# An antibody Fv against S-adenosylmethionine decarboxylase proenzyme

A phenylalanine projects from a helix of the Pseudonocardia S-adenosylmethionine decarboxylase proenzyme, with aspartates on either side of it. This helix and a neighboring strand form most of the site that the antibody covers.

Target sequence: MHVLADVTDVADPACFDPAFLVDAFHDALREAGTTVRRTLVEEFTPHGTSVMVVLAESHASLHTWPERRTMLIDAFTCGPVSPLPVVEKFAAKLGDCRVEVTRVDRGSGGPEH

Starting Fv: VH: QVQLQESGPGLVKPSETLSLTCTVSGFSVRDGGWHWVRQAPGKGLEWLGVIYPNSRSKYNTPFTSRLTISVDTSKNQFSLKLSSVTAADTAVYYCARASELYTSHWGQGTLVTVSS VL: EIVLTQSPDFQSVTPKEKVTITCRASQSVGNLLHWYQQKPDQSPKLLIKHIDELVSGIPSRFSGSGSGTDFTLTINSLEAEDAATYYCQQNQSGLSTFGQGTKLEIK

This is the structural model for those sequences.
């Protein structure tokens, strides 16, 4: 399953601090039952942070646009662990914000396809 | 250049509250994770907790009932309060900064002795 | 809680020799494993971040390796100034922990 999330109207601009973002995203991934294998962080000038996480279950990423009060999340898992809780658990750490989630089922053609 | 300096009383009586302040220069407390770490004489490093610019904090499990970390952005400082101290809380206390998930900058450390 | 166990606790070493220090985590920490050097009466100093990323200004004789639960700090040609206590640190669960330390002394 692949989950795409648009987190908008993030009220507190301090939530865009890279140290907080990385820690909060890892907490959400752990609480959702995923296993983090590697994290890459890139800070952009003048603004924004990308966090790319390799999971035992596949991957997750977080990208931010502080000037638009926006964060974009994708999370993909291949096994029994659902990526859906990652978004909820991460957003709960931000306070006031709006979240829109899109679910994409992948590999639905089964082994023959 | 980022510099961190701990300040506070060097002697605290048992059962009282240990209170320390870290003054940050060359960097804003609005940027990074702000940590406290301690080291008992002759012992290893013990992580106490962190506070982020949005005022979220985490504390090491043994300290969740006694520890408060706070930030004062107007003074560019962050602080530690540890209540109900005993002799076991005697240590050198370090403030530190992490920009991601590793501690890149450390204060000089301040010895706090808990004694009657 | 993730426990980090370092080995050895203490080692007496000769200059120019290769030294290895190990850190074993009680559960997987991914690449969130870092190494610090602490000389007597000084603050800790970051040497290596994310298992194997050498920090700017740290001599190239220091290197890190490992994965999952087993990690190693290597000093390929020990210098007298490397006499210090070395700590590993993990940050996987948002609750950081340090290993107990490895003290290196020069013979």
């Amino acid at each position: 399953m692949h989950v795409l999330a648009d987190v908008t109207d993030v009220a507190d601009p301090a939530c865009f601090d890279p140290a907080f973002l990385v820690d909060a995203f890892h907490d959400a991934l752990r609480e959702a039952g995923t296993t983090v294998r590697r994290t890459l962080v890139e800070e952009f000038t003048p603004h924004g942070t990308s966090v790319m996480v390799v999971l035992a279950e596949s991957h997750a990423s977080l990208h931010t646009w502080p000037e638009r009060r926006t964060m974009l999340i994708d999370a993909f898992t291949c096994g029994p662990v659902s990526p859906l809780p990652v978004v909820e658990k991460f957003a709960a750490k931000l306070g006031d914000c709006r979240v829109e989630v899109t679910r994409v089922d992948r590999g639905s053609g089964g082994p023959e396809h | 250049q980022v510099q961190l300096q701990e300040s506070g009383p060097g002697l605290v009586k048992p059962s009282e509250t240990l209170s320390l302040t870290c003054t940050v220069s060359g960097f804003s407390v609005r940027d990074g994770g702000w940590h406290w770490v301690r080291q008992a004489p002759g012992k290893g490093l013990e992580w106490l907790g962190v506070i982020y610019p949005n005022s979220r904090s985490k504390y090491n499990t043994p300290f969740t009932s006694r520890l408060t970390i706070s930030v004062d952005t107007s003074k560019n400082q962050f602080s530690l309060k540890l209540s109900s101290v005993t002799a076991a809380d005697t240590a050198v206390y370090y403030c530190a900064r992490a920009s991601e998930l590793y501690t890149s900058h450390w204060g000089q450390g301040t010895l706090v002795t808990v004694s009657s | 809680e993730i426990v980090l166990t370092q080995s050895p606790d203490f080692q007496s070493v000769t200059p120019k020799e290769k030294v290895t220090i190990t850190c074993r985590a009680s559960q997987s920490v991914g690449n969130l494993l870092h190494w610090y050097q602490q000389k007597p009466d000084q603050s800790p100093k970051l040497l290596i971040k994310h298992i194997d990323e050498l920090v700017s200004g740290i001599p190239s004789r220091f290197s890190g390796s490992g994965s999952g639960t087993d990690f190693t700090l290597t000093i390929n040609s020990l210098e007298a100034e490397d006499a210090a206590t070395y700590y590993c640190q993990q940050n996987q669960s948002g609750l950081s922990t340090f290993g107990q330390g490895t003290k290196l002394e020069i013979k």

All structures and binding effects here come from computation, not measurement, and may be mistaken. Antibody residues carry HC (heavy chain) or LC (light chain) and are numbered sequentially along each chain. Unprefixed residues, such as that phenylalanine, F20, belong to the target. Each mutant is made from the incumbent, the best design so far.

## CDR-H2 and the helix around F20

HC N54D puts a charge on a residue that rests against A14 and F20. Relative to the starting design, it seems in the model to strongly disfavor complex formation. No reliable pose emerges. A carboxylate may be unwelcome beside an aromatic ring on an already acidic surface.

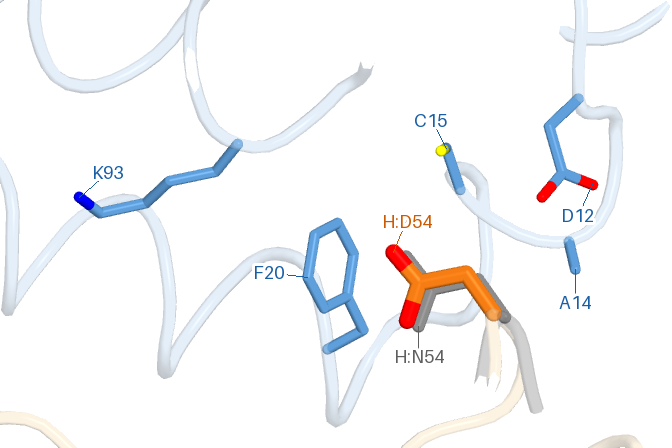
HC N54D near A14, C15 and F20, with the old side chain gray, the new one orange and target residues blue. The close-ups each come from a single predicted structure, whose polar contacts are dashed; only those that persist from model to model count as bonds in the text.

HC K58E reverses the charge of a lysine that forms salt bridges with D23 and D27. As a result, much predicted affinity is lost. The Fv cannot be placed with confidence, plausibly because attraction to the aspartates turns into repulsion.

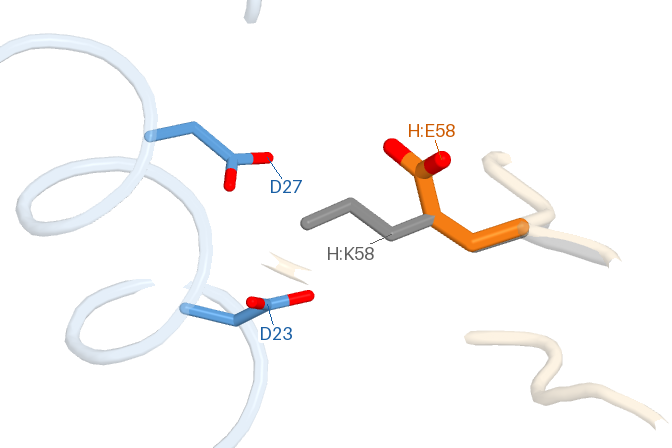
HC K58E beside D23 and D27.

HC P53I replaces a proline lying against D17. Following this replacement, the target is expected to be bound far worse than by the incumbent. The binding mode is uncertain. Proline restricts the backbone and may help shape the loop, or isoleucine may simply be too bulky.

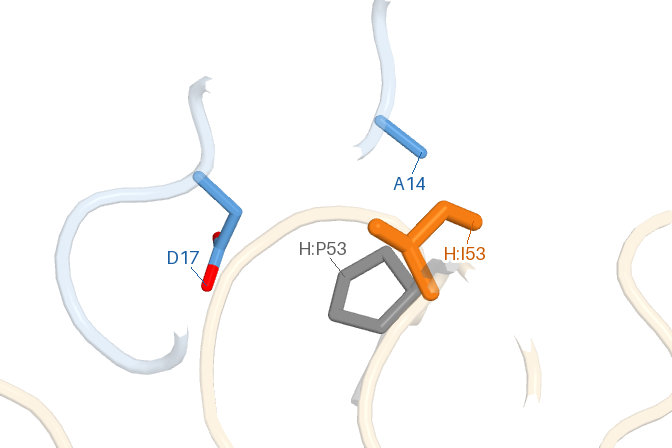
HC P53I with A14 and D17.

HC N54R/S55G/S57A comes with LC N91S, in CDR-L3. Of the old residues, only HC N54 has steady contacts, with A14 and F20. Our calculations indicate that the set strongly disfavors complex formation. There is no dependable pose to inspect. The long arginine is a suspect, but its effect is not isolated.

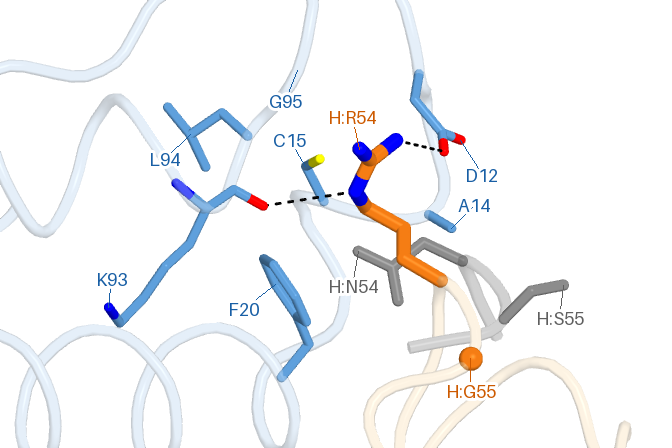
HC N54R/S55G near A14, F20 and K93.

HC Y52M removes a ring that lies across A19, F20 and D23 and hydrogen-bonds to D23. Compared with the incumbent, it appears in the prediction to greatly hinder complex formation. No trustworthy pose remains. Methionine is hydrophobic, but probably cannot stand in for a flat ring bearing a hydroxyl.

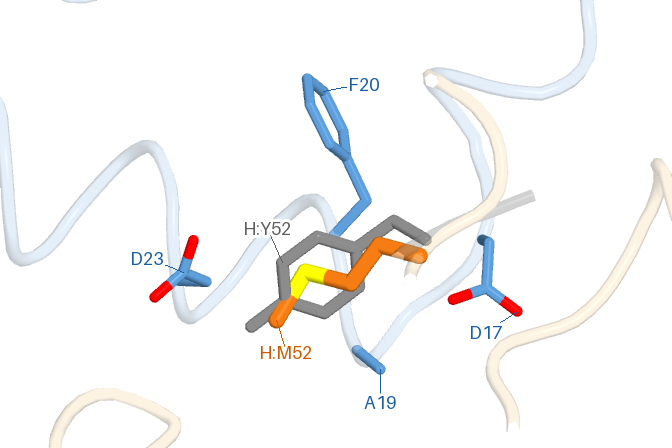
HC Y52M among A19, F20 and D23.

## The heavy-chain loops and CDR-L1

HC S99G trims a CDR-H3 residue whose backbone hydrogen-bonds to the backbone of A19. Predicted affinity is gained, and this mutant becomes the incumbent. The glycine only grazes P18 and A19, and HC L101 loses its packing against D23. These contacts do not explain the gain.

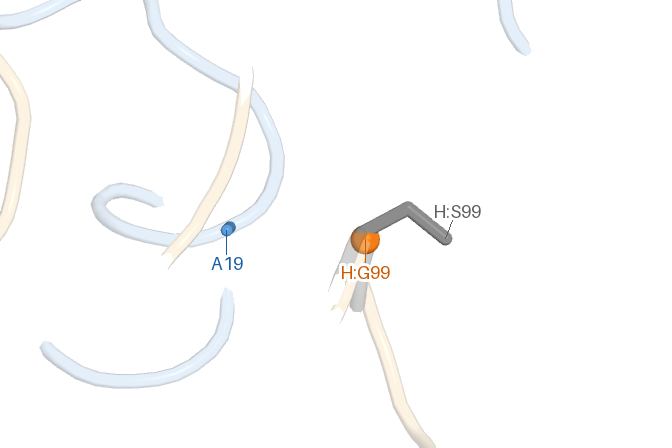
HC S99G next to A19.

HC R56Y, in CDR-H2, replaces an arginine that leans on F20 and K93 and hydrogen-bonds to the K93 backbone. With this replacement, the target is predicted to be bound better, so it is carried forward. The tyrosine keeps both packing partners, adds A24 and hydrogen-bonds to D27. HC K58 now also packs against D27, and HC L101 regains D23. A ring with a polar tip likely suits this boundary between nonpolar and acidic surface.

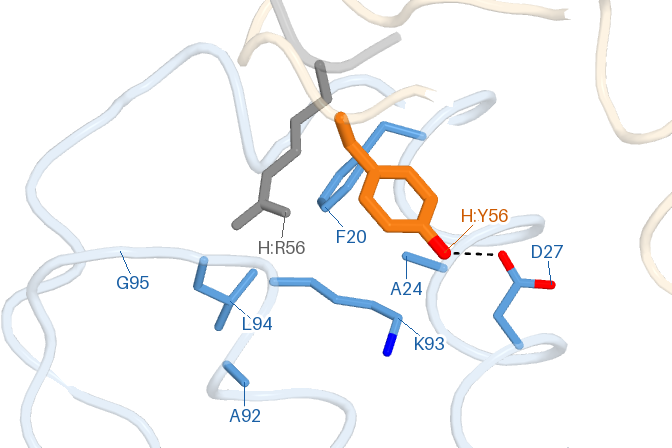
HC R56Y with F20, A24, D27 and K93.

LC G30R adds a long, charged side chain where CDR-L1 just brushes R37. By our calculations, it strongly disfavors complex formation. The Fv shifts, leaving the arginine in faint contact with K93 and L94, and HC L101 loses its contact with H26. Bulk or positive charge next to R37 could drive the move.

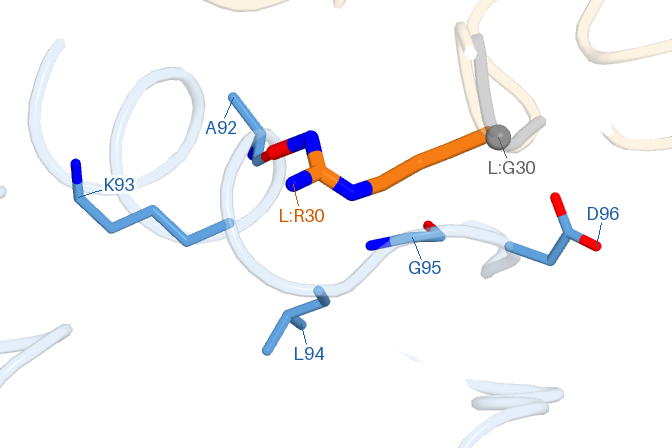
LC G30R near K93 and L94.

HC Y56S shrinks the tyrosine that touches F20, A24, K93 and D27. Against the incumbent, it seems to disfavor the modelled complex. Serine retains only F20, and the packing gained by HC K58 and HC L101 disappears, although HC L101 picks up T39. A hydroxyl apparently needs the ring's reach to be useful here.

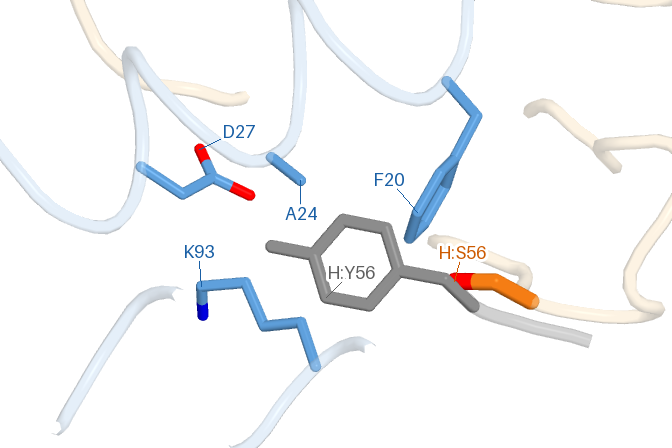
HC Y56S with F20, A24, D27 and K93.

## Across the helix and the neighboring strand

HC E100I is combined with LC G30N/N31D/Q92F. HC E100 sits on V22 and V41, close to the like charge of E43. LC G30 skims R37, LC N31 contacts R38 and the T39 backbone, and LC Q92 lies against V36 and hydrogen-bonds to its backbone. Together the replacements raise computed affinity, and all pass into the incumbent.

HC I100 covers P18, V22 and V41, plausibly a better match than an acid near E43. LC N30 rests on R37 and hydrogen-bonds to the backbone of V36 and R37. LC F92 packs against V36 and makes a backbone hydrogen bond to R30. LC D31 has no steady partner, and HC L101 leaves H26. No single replacement can be given the credit.

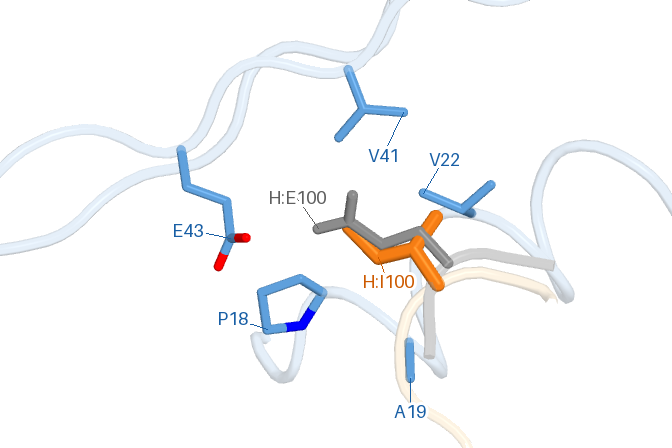
HC E100I among P18, V22, V41 and E43.

HC P53G/Y56K is paired with LC F92Q/S93T. HC P53 now lightly touches A14, HC Y56 spans F20, A24, K93 and D27, LC F92 meets V36 and R30, and LC S93 grazes R30. After these replacements, the target is expected to be bound worse. HC K56 keeps only F20, while LC Q92 trades packing on V36 for a hydrogen bond to its backbone. HC N54 loses C15, and HC L101 loses D23. Given the serine mutant, removing the tyrosine is a likely contributor.

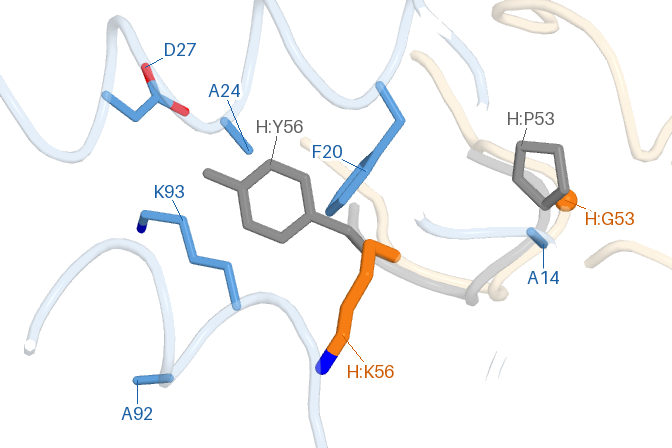
HC P53G/Y56K near A14, F20, D27 and K93.

HC G33F/Y56A/I100M comes with LC N91Y. HC G33, in CDR-H1, scarcely reaches A19, and LC N91 is similarly marginal at R30. HC Y56 holds the patch around F20, and HC I100 covers P18, V22 and V41. The calculations indicate that this combination heavily disfavors complex formation. The pose is unresolved. New rings may crowd the interface just as a useful one is removed, but the causes cannot be separated.

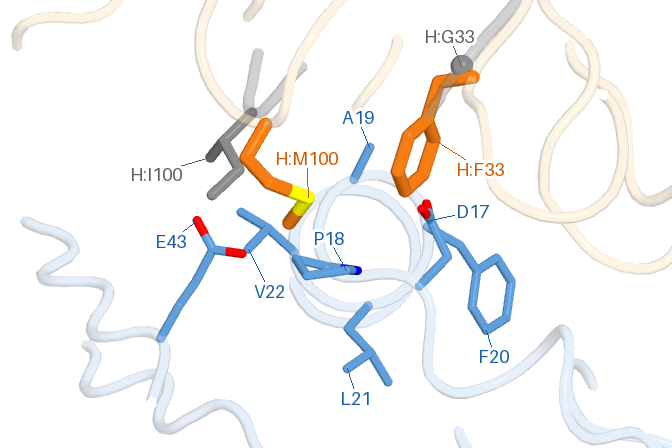
HC G33F/I100M near P18, A19, F20 and V22.

HC Y52S puts a small hydroxyl side chain in place of the tyrosine over A19, F20 and D23. Relative to the incumbent, complex formation is predicted to be far less favorable. The Fv finds no convincing placement. Since neither methionine nor serine substitutes, the ring itself probably matters.

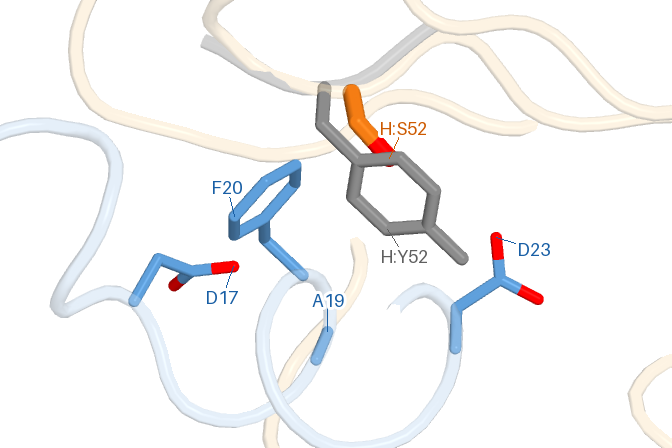
HC Y52S beside A19, F20 and D23.

## The light-chain loops and CDR-H3

LC N30V replaces the asparagine that packs against R37 and hydrogen-bonds to the backbone of V36 and R37. Predicted affinity is neither clearly gained nor lost, and the incumbent stays. Valine keeps the packing without the hydrogen bonds, which suggests that those bonds contribute little overall.

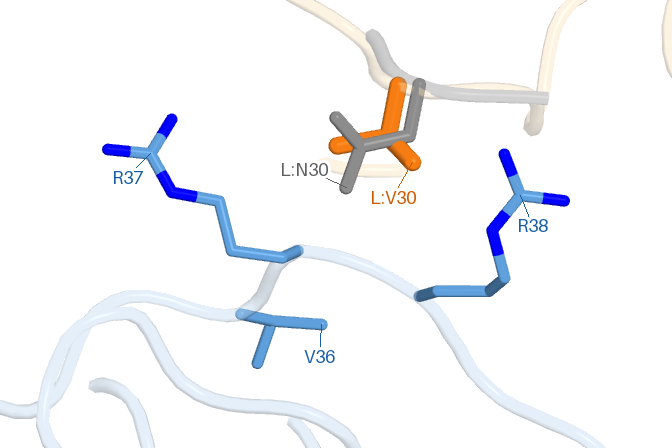
LC N30V along V36, R37 and R38.

LC N91S shortens a residue at the fringe of R30. Following this replacement, the target is expected to be bound about as well as by the incumbent, which is retained. Serine has no steady contact, and there was apparently little to lose.

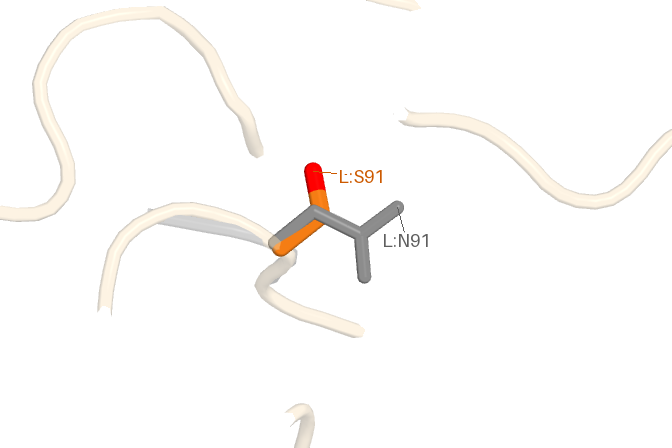
LC N91S, with no target residue close enough to draw.

HC N54R/I100E joins LC N30G/F92Q. HC N54 lies against A14, C15 and F20, and HC I100 against P18, V22 and V41. The two light-chain residues cover R30, V36 and R37 between them. Our calculations have this set strongly disfavoring complex formation.

The pose moves. HC R54 merely brushes D12, HC E100 is again near E43, and LC G30 has only faint contacts, while LC Q92 holds V36. HC G32 loses its backbone hydrogen bond to D17 and HC Y52 loses A19, although HC S55 and HC Y56 gain contacts. The arginine appears in an earlier large loss too, but undoing most of a favorable combination may matter as much.

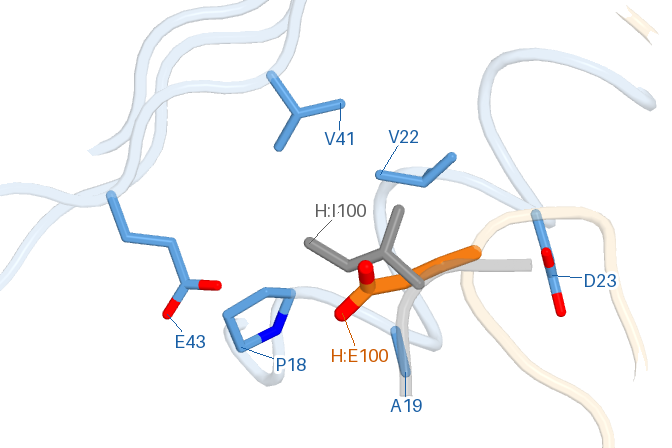
HC I100E with A19, V22, D23, V41 and E43.

## The heavy-chain rim

HC S55G removes a CDR-H2 side chain that has no steady target contact. In the model it seems to leave complex formation essentially unaffected, and it is not kept. Glycine makes no steady contact either. With LC N91S also neutral alone, the loss in their earlier combination more likely reflects HC N54R or HC S57A, though the background differs.

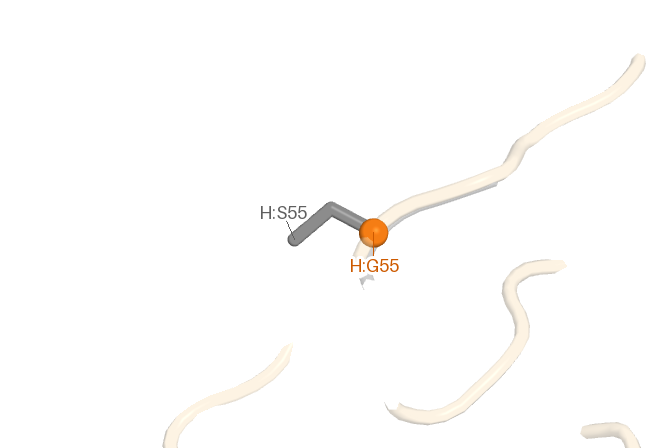
HC S55G, with no target residue near enough to show.

HC D31K reverses a CDR-H1 charge that sits near the acidic D17. Computed affinity is about unchanged as a result, so the incumbent stands. Lysine hardly reaches D17 and forms no salt bridge. Water may screen either charge at this position.

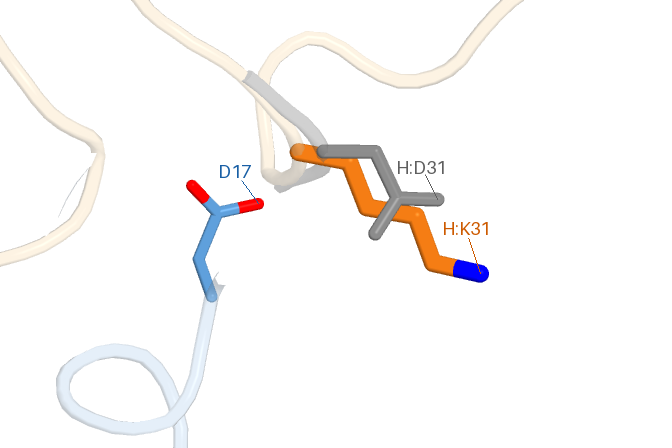
HC D31K next to D17.

## What the target wants

The best design carries HC R56Y/S99G/E100I and LC G30N/N31D/Q92F. It is predicted to bind far better than the starting Fv, and its interface is modelled with confidence.

Final Fv: VH: QVQLQESGPGLVKPSETLSLTCTVSGFSVRDGGWHWVRQAPGKGLEWLGVIYPNSYSKYNTPFTSRLTISVDTSKNQFSLKLSSVTAADTAVYYCARAGILYTSHWGQGTLVTVSS VL: EIVLTQSPDFQSVTPKEKVTITCRASQSVNDLLHWYQQKPDQSPKLLIKHIDELVSGIPSRFSGSGSGTDFTLTINSLEAEDAATYYCQQNFSGLSTFGQGTKLEIK

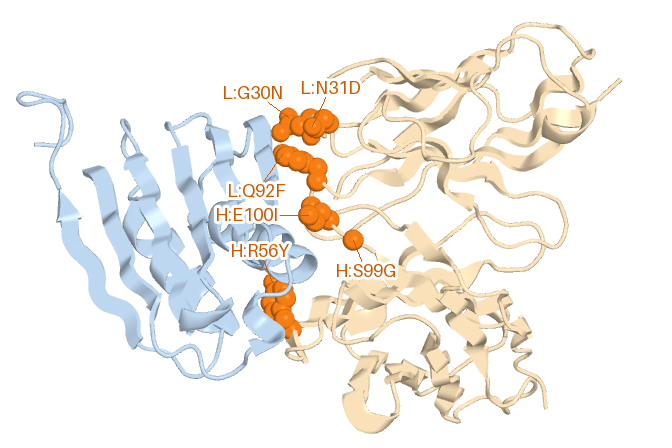
The final complex, with the target pale blue, the binder pale orange and side chains that differ from the start as orange spheres.

The predictions favor an interface built on CDR-H2. Tyrosines at HC 52 and HC 56 pack around F20 and hydrogen-bond to D23 and D27 respectively, while a lysine at HC 58 pairs with both acids. They also favor keeping HC P53 and HC N54, and having glycine at HC 99. Hydrophobic side chains at HC 100, over P18, V22 and V41, and at LC 92, against V36, are supported only as part of a combination.

There is room for asparagine or valine at LC 30, asparagine or serine at LC 91, serine or glycine at HC 55, and aspartate or lysine at HC 31. The predictions argue against acids at HC 54 or HC 58, isoleucine at HC 53, arginine at LC 30 and possibly at HC 54, and giving up either tyrosine beside F20.